Nanobody mutations against an Actinomycetes NTF2 family protein

A tryptophan on a loop, between an aspartate and a nearby arginine, is the most distinctive residue of this site. The target is a nuclear transport factor 2 family protein from Actinomycetes, and the site also spans a glutamate-rich helix and a second loop. The binder is a 117-residue nanobody, numbered sequentially rather than by an antibody scheme. All structures and binding effects described here are computed, and none is measured.

Target sequence: MSRGRSHTGGASHATRIAPRLSTERDLYRKKDSVTAHPAVQRAIDAANSGDTEGFLGSFTDEGAVDDWGREFRGREAIRSWSDEEFIGVDVSLAVTAVRQTGATVTVSADVGGRGFNGPSDFTFTVSGDRVSLMRITG

Starting nanobody: QVQLVESGGGLVQAGGSLRLSCAASGIDFGYYTMAWYRQDPGKQRALVARIYRGGGTDYDDSVKGRFTISRDNAKNTVHLQMNSLKPEDTAVYYCNAYSPRTRGDYWGQGTQVTVSS

The predicted pose of the binder on its target:
């Protein structure tokens, strides 16, 4: 699968992501609304920046992706899935909501790129400072 | 309409080999991820092997080194070469076609593989 680049351009160099300009109200709401677990934020940011190694590094060693019931367990399976269906097809995740219940963080996003397009829920199960499961549903 | 038709199943002694084939029609085959699943009595279907549009593959740990999935886009076929068969490989094997763009599946009718000890 050829390299794709979702929300930023493509090149062999690191892509620039323009700093997000926020109003003072946006900063307050971001800080007050929901604090995403750092590993979840890393996974989303890595996906949006095309950073496959950063994305994989967000998972525990036995971590998995479950894409509408299709399981990809372990780094090599997640890499293959990501190369073919996620980062490798320039996925973009435009987050619309974040909810946390215990060790579970559900991120709702509008998904774009060269693969699936449309709204999805990404339900992350956190273990320590990493993700043990990212489950994708509609 | 989409059809996936499996063939190549049967009865074989332990240590033997079989080659499963799945002929697909009614889809733009080169845009699909193809897979073989198995179903044991009373259990849900489980992945055996998957081959992506770009040729990358995934295997269940129990079959690595013994089974090989391959695809022929010119003939719209996917194959599973099953070597060093064991009695625990006995199951109904299903061909699956998956589209990541629509998250949609198609399934074949299944072919029985029986490995005698």
């Amino acid at each position: 699968m050829s390299r794709g680049r979702s929300h930023t351009g493509g090149a062999s160099h690191a892509t620039r992501i323009a700093p997000r300009l926020s109003t003072e109200r946006d900063l307050y709401r971001k800080k007050d609304s929901v604090t995403a677990h750092p590993a979840v934020q890393r996974a989303i940011d890595a996906a949006n920046s095309g950073d496959t190694e950063g994305f994989l590094g967000s998972f525990t060693d036995e971590g998995a992706v479950d894409d509408w019931g299709r399981e990809f367990r372990g780094r090599e399976a997640i890499r293959s899935w990501s190369d073919e269906e996620f980062i490798g097809v320039d996925v973009s995740l435009a987050v619309t909501a974040v909810r946390q219940t215990g060790a579970t963080v559900t991120v709702s996003a509008d998904v774009g790129g060269r693969g699936f397009n449309g709204p999805s829920d990404f339900t992350f199960t956190v273990s320590g400072d990493r993700v043990s499961l990212m489950r994708i549903t509609g | 309409q989409v059809q996936l038709v499996e063939s190549g199943g049967g009865l074989v002694q332990a240590g033997g080999s079989l080659r499963l084939s799945c002929a697909a029609s009614g889809i733009d085959f080169g845009y699909y991820t193809m897979a073989w699943y198995r179903q044991d009595p009373g259990k849900q279907r489980a992945l055996v092997a998957r081959i992506y549009r770009g040729g990358g593959t995934d295997y269940d740990d129990s079959v690595k080194g013994r089974f090989t999935i391959s695809r022929d886009n010119a003939k719209n076929t996917v194959h599973l070469q099953m070597n060093s068969l064991k009695p625990e490989d006995t199951a109904v094997y299903y061909c699956n076609a998956y589209s990541p763009r629509t998250r949609g599946d198609y399934w074949g009718q299944g072919t029985q593989v029986t490995v005698s000890s």

At the start, the binder's CDR2 meets the target's helix and the strand residue Phe72, while CDR3 reaches the loops carrying Trp68 and Phe116. Each mutant is made from the current lead and compared with it.

Scoring Y52G suggests much poorer binding. The binder's Tyr52, in CDR2, rests against Ser80 and Glu84 of the target's helix. Glycine removes that surface and makes the backbone more flexible, and the mutant has no reliable predicted pose.

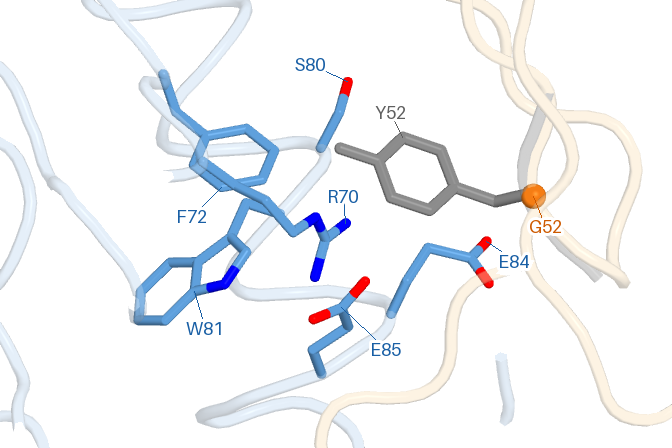
Y52G overlaid on the earlier pose near target Ser80 and Glu84, with the old side chain gray, the new residue orange and the target blue. The close-ups each come from a single predicted structure, whose polar contacts are dashed; the text follows the consensus of the predictions, so the two can differ.

The sequence containing Y52K is predicted to bind far more loosely, again without a dependable pose. Lysine might seem to suit the target's glutamates, but a flexible, charged chain is probably a poor substitute for a flat ring.

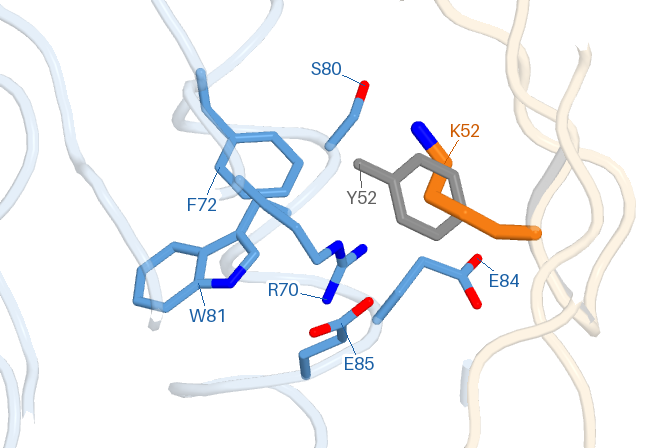
Y52K overlaid on the earlier pose beside target Ser80, Glu84 and Glu85.

R101Y is probably a much better binder. In CDR3, both the old arginine and the new tyrosine lie against the target's Gly115. Glycine leaves the loop backbone exposed, which may suit an aromatic ring, and the mutation also removes a positive charge from the vicinity of target Arg114. Elsewhere, the binder's Thr33 gains a hydrogen bond to Glu85 and its Tyr52 gains contact with Phe72 and Glu85, suggesting that the whole nanobody seats better. This mutant becomes the current lead.

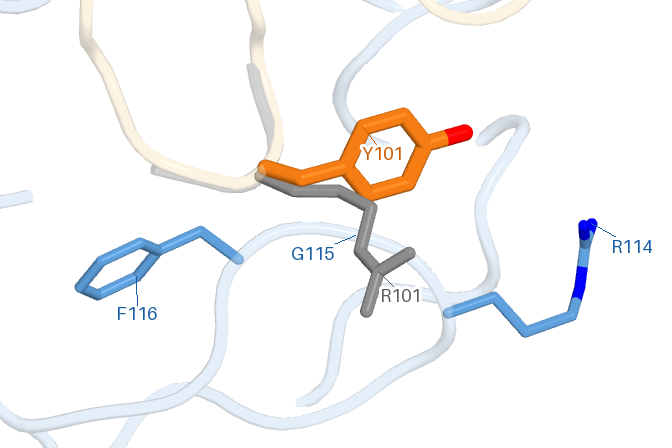
R101Y beside target Arg114, Gly115 and Phe116.

Scoring Y52R points to much weaker binding. In the current lead, Tyr52 touches the target's Phe72, Ser80, Trp81, Glu84 and Glu85, whereas arginine yields no trustworthy pose. As with lysine, complementary charge does not appear to replace the ring's fit against this partly aromatic surface.

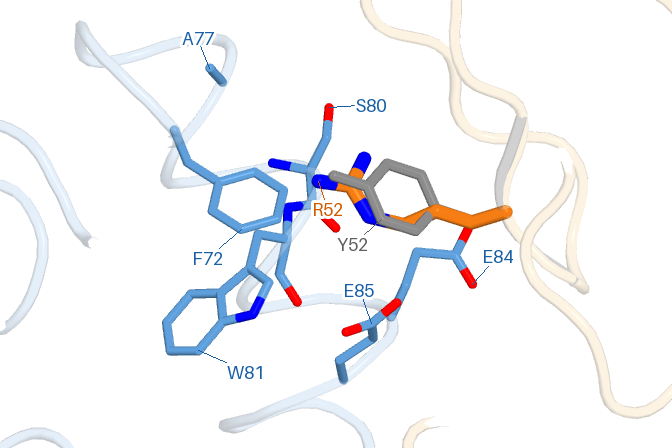
Y52R overlaid on the earlier pose among target Phe72, Ser80, Trp81, Glu84 and Glu85.

With R50Y, the nanobody is expected to bind more loosely. The binder's Arg50, in CDR2, leans on target Phe72 but sits near the like charge of target Arg70. Tyrosine removes that repulsion and touches both residues. However, the pose shifts, losing the hydrogen bond from binder Asp58 to Ser80 and the salt bridge from binder Arg103 to Asp67. A locally attractive swap seems to disturb the wider fit.

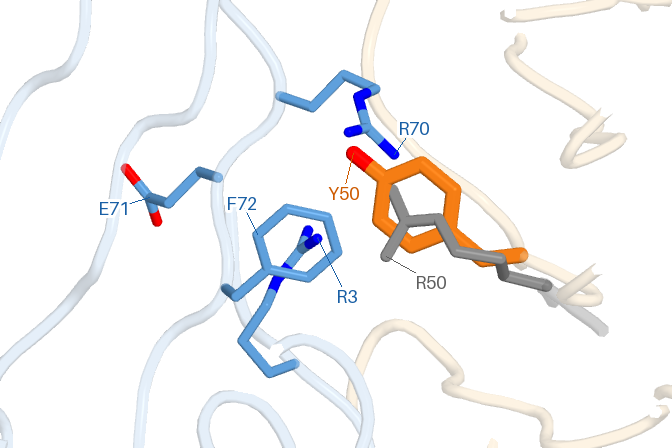
R50Y beside target Arg70, Glu71 and Phe72.

R103S is probably a far worse binder. Arg103, in CDR3, pairs with the target's Asp67 and lies along Trp68 and Phe116, a natural setting for a long side chain with a flat, positive tip. Serine has neither the reach nor the charge, and no convincing pose emerges.

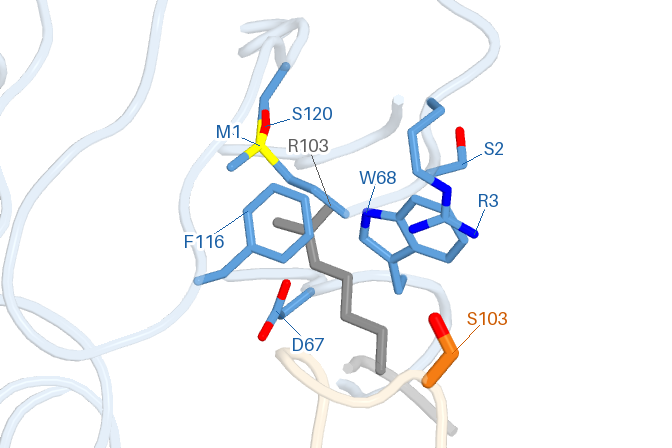
R103S overlaid on the earlier pose near target Asp67, Trp68 and Phe116.

Scoring R103V suggests much poorer binding, with the pose also left uncertain. Valine is hydrophobic, but it is probably too short to cover Trp68 and Phe116 as arginine does, and it cannot pair with Asp67.

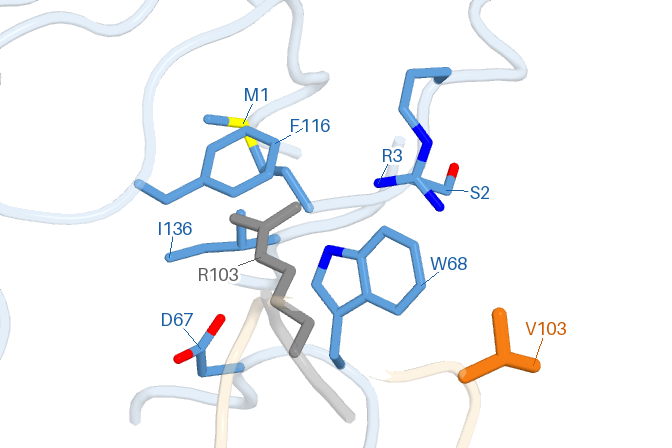
R103V overlaid on the earlier pose near target Asp67, Trp68 and Phe116.

The sequence containing P100E is predicted to bind far less tightly. The binder's Pro100, in CDR3, sits against target Glu85, and the mutant has no reliable pose. Glutamate could be repelled by that acidic neighbor, and losing proline may also loosen the shape of the loop.

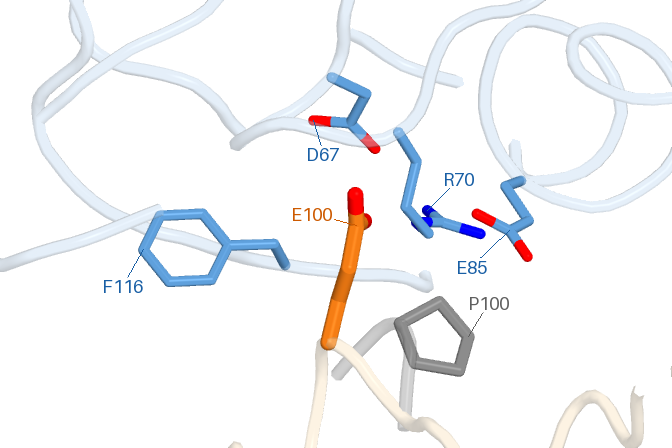
P100E overlaid on the earlier pose near target Asp67, Arg70 and Glu85.

G56S is likely a better binder. The binder's Gly56, in CDR2, already donates a backbone hydrogen bond to target Glu84. Serine keeps it and adds a side-chain hydrogen bond and close contact with the same glutamate. That small hydroxyl apparently outweighs the loss of the Asp58 bond to Ser80 and the Arg103 salt bridge to Asp67. The current lead now carries R101Y and G56S.

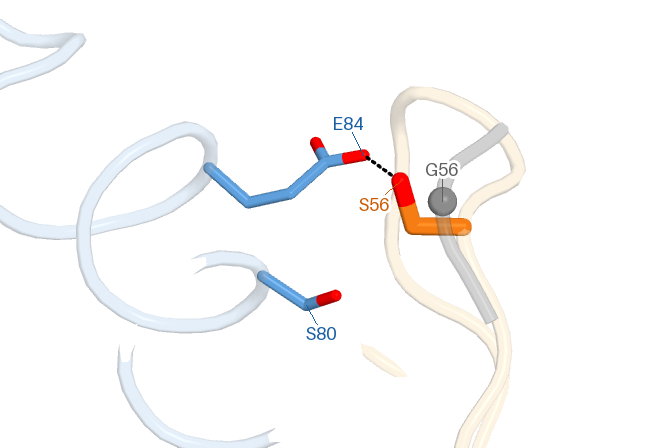
G56S beside target Ser80 and Glu84.

Scoring R103S on this new background suggests much weaker binding, and no dependable pose is found. Here Arg103 has no salt bridge to lose, but it still covers the target's Trp68 and Phe116 and hydrogen bonds to Ser120. Its value therefore seems to extend beyond charge pairing to its length and contact with the aromatic rings.

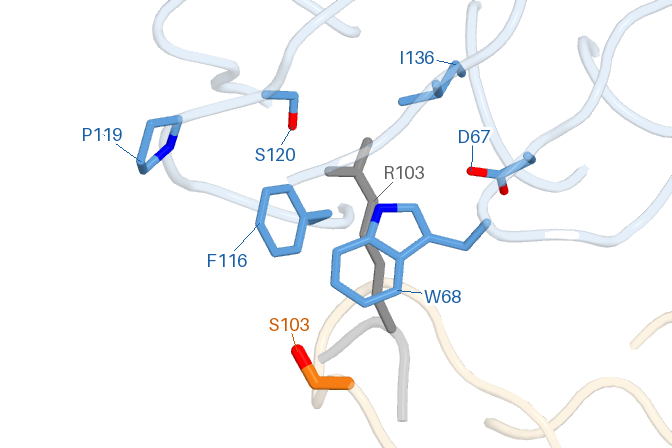
R103S overlaid on the earlier pose near target Trp68, Phe116 and Ser120.

Added to the current lead, R50Y is predicted to bind far more loosely. Like the arginine it replaces, tyrosine touches target Phe72, though this time it makes no contact with Arg70. The contacts do not explain so large a drop, but on both backgrounds removing the like charge fails to help.

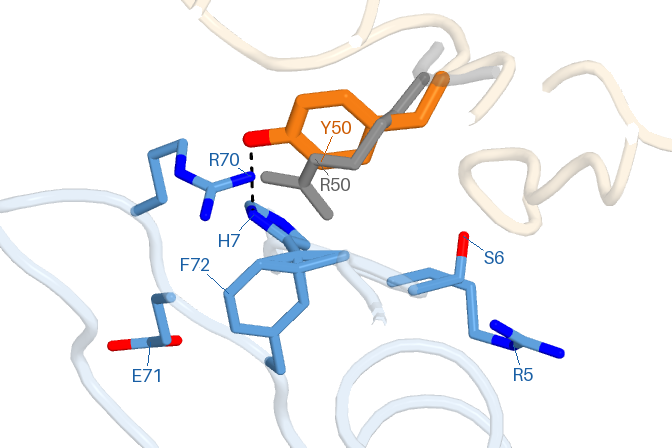
R50Y near target Arg70, Glu71 and Phe72.

Y52R, repeated with Ser56 in place, is probably a much worse binder. Tyrosine still spans the target's Phe72 and the helix from Ser80 to Glu85, while arginine again gives no credible pose. The extra hydrogen bond to Glu84 does not seem to make the ring dispensable.

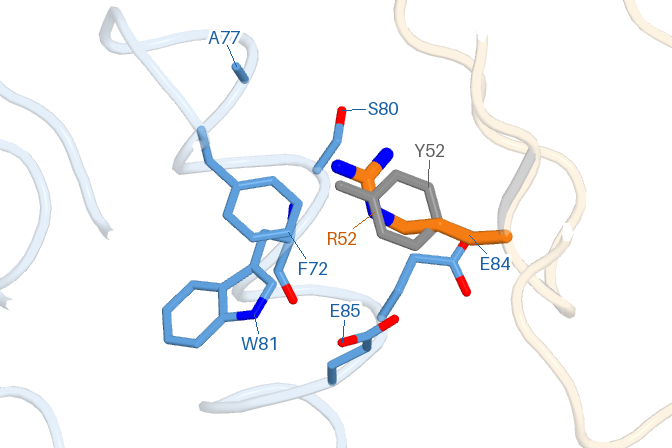
Y52R overlaid on the earlier pose among target Phe72, Trp81, Glu84 and Glu85.

Scoring Y98F suggests better binding. The binder's Tyr98, in CDR3, hydrogen bonds to target Arg70 in the starting design, but in the current lead it only rests against it. Phenylalanine keeps that contact and also reaches Trp68, while binder Arg103 regains its salt bridge to Asp67 and gives up its bond to Ser120. Dropping a hydroxyl that no longer bonds to the target may let the ring settle closer to the tryptophan. Y98F joins R101Y and G56S in the current lead.

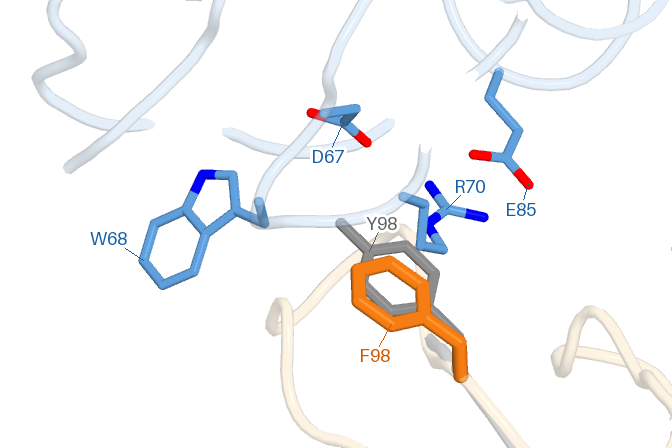
Y98F beside target Asp67, Trp68 and Arg70.

The sequence containing P100L is expected to bind far more loosely. Leucine replaces the proline lying against target Glu85, and the pose becomes unreliable. Since a neutral side chain fares poorly just as glutamate does, repulsion cannot be the whole explanation. Proline's compact shape or its restraint of the CDR3 backbone is the likelier requirement.

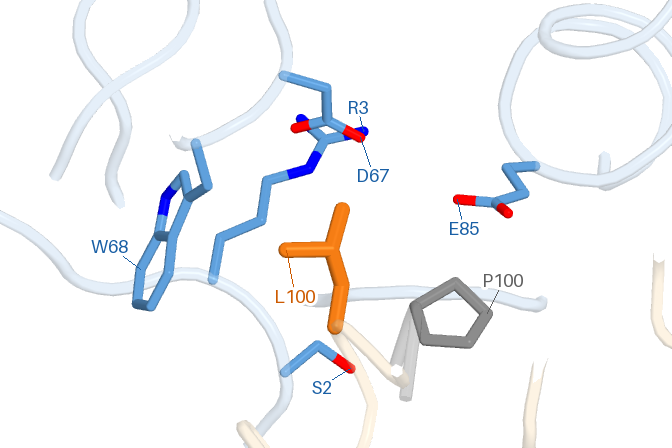
P100L overlaid on the earlier pose near target Asp67, Trp68 and Glu85.

D58M is probably a much worse binder. In CDR2, aspartate and methionine both touch the target's Ala77, so the contacts leave this result unexplained. One possibility is that the short, acidic side chain helps organize CDR2 itself.

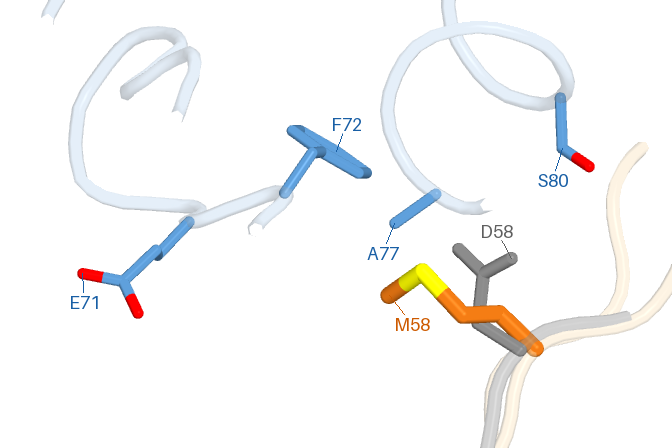
D58M near target Phe72, Ala77 and Ser80.

The best design overall carries G56S, Y98F and R101Y. It is predicted to bind far better than the starting nanobody, with a confidently modelled interface.

Final nanobody: QVQLVESGGGLVQAGGSLRLSCAASGIDFGYYTMAWYRQDPGKQRALVARIYRGGSTDYDDSVKGRFTISRDNAKNTVHLQMNSLKPEDTAVYYCNAFSPYTRGDYWGQGTQVTVSS

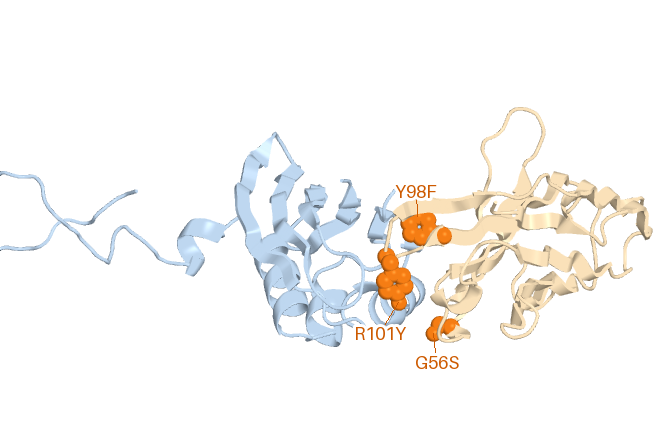
The whole final complex, with the target pale blue, the binder pale orange and the side chains that differ from the start as orange spheres.

Against this target, the predictions favor aromatic rings at three binder positions: Tyr52 across Phe72 and the helix, Phe98 against Trp68 and Arg70, and Tyr101 over Gly115. They favor the long, positive Arg103 where Asp67 meets Trp68 and Phe116. The helix glutamates are well served by neutral hydrogen bond donors, with the binder's Ser56 and Gly54 backbone engaging Glu84 and its Thr33 engaging Glu85. Pro100, Arg50 and Asp58 are best kept, even though Arg50 sits near a like charge. The changes to avoid, by these predictions, are glycine or a positive side chain at 52, a short side chain at 103, glutamate or leucine at 100, tyrosine at 50 and methionine at 58.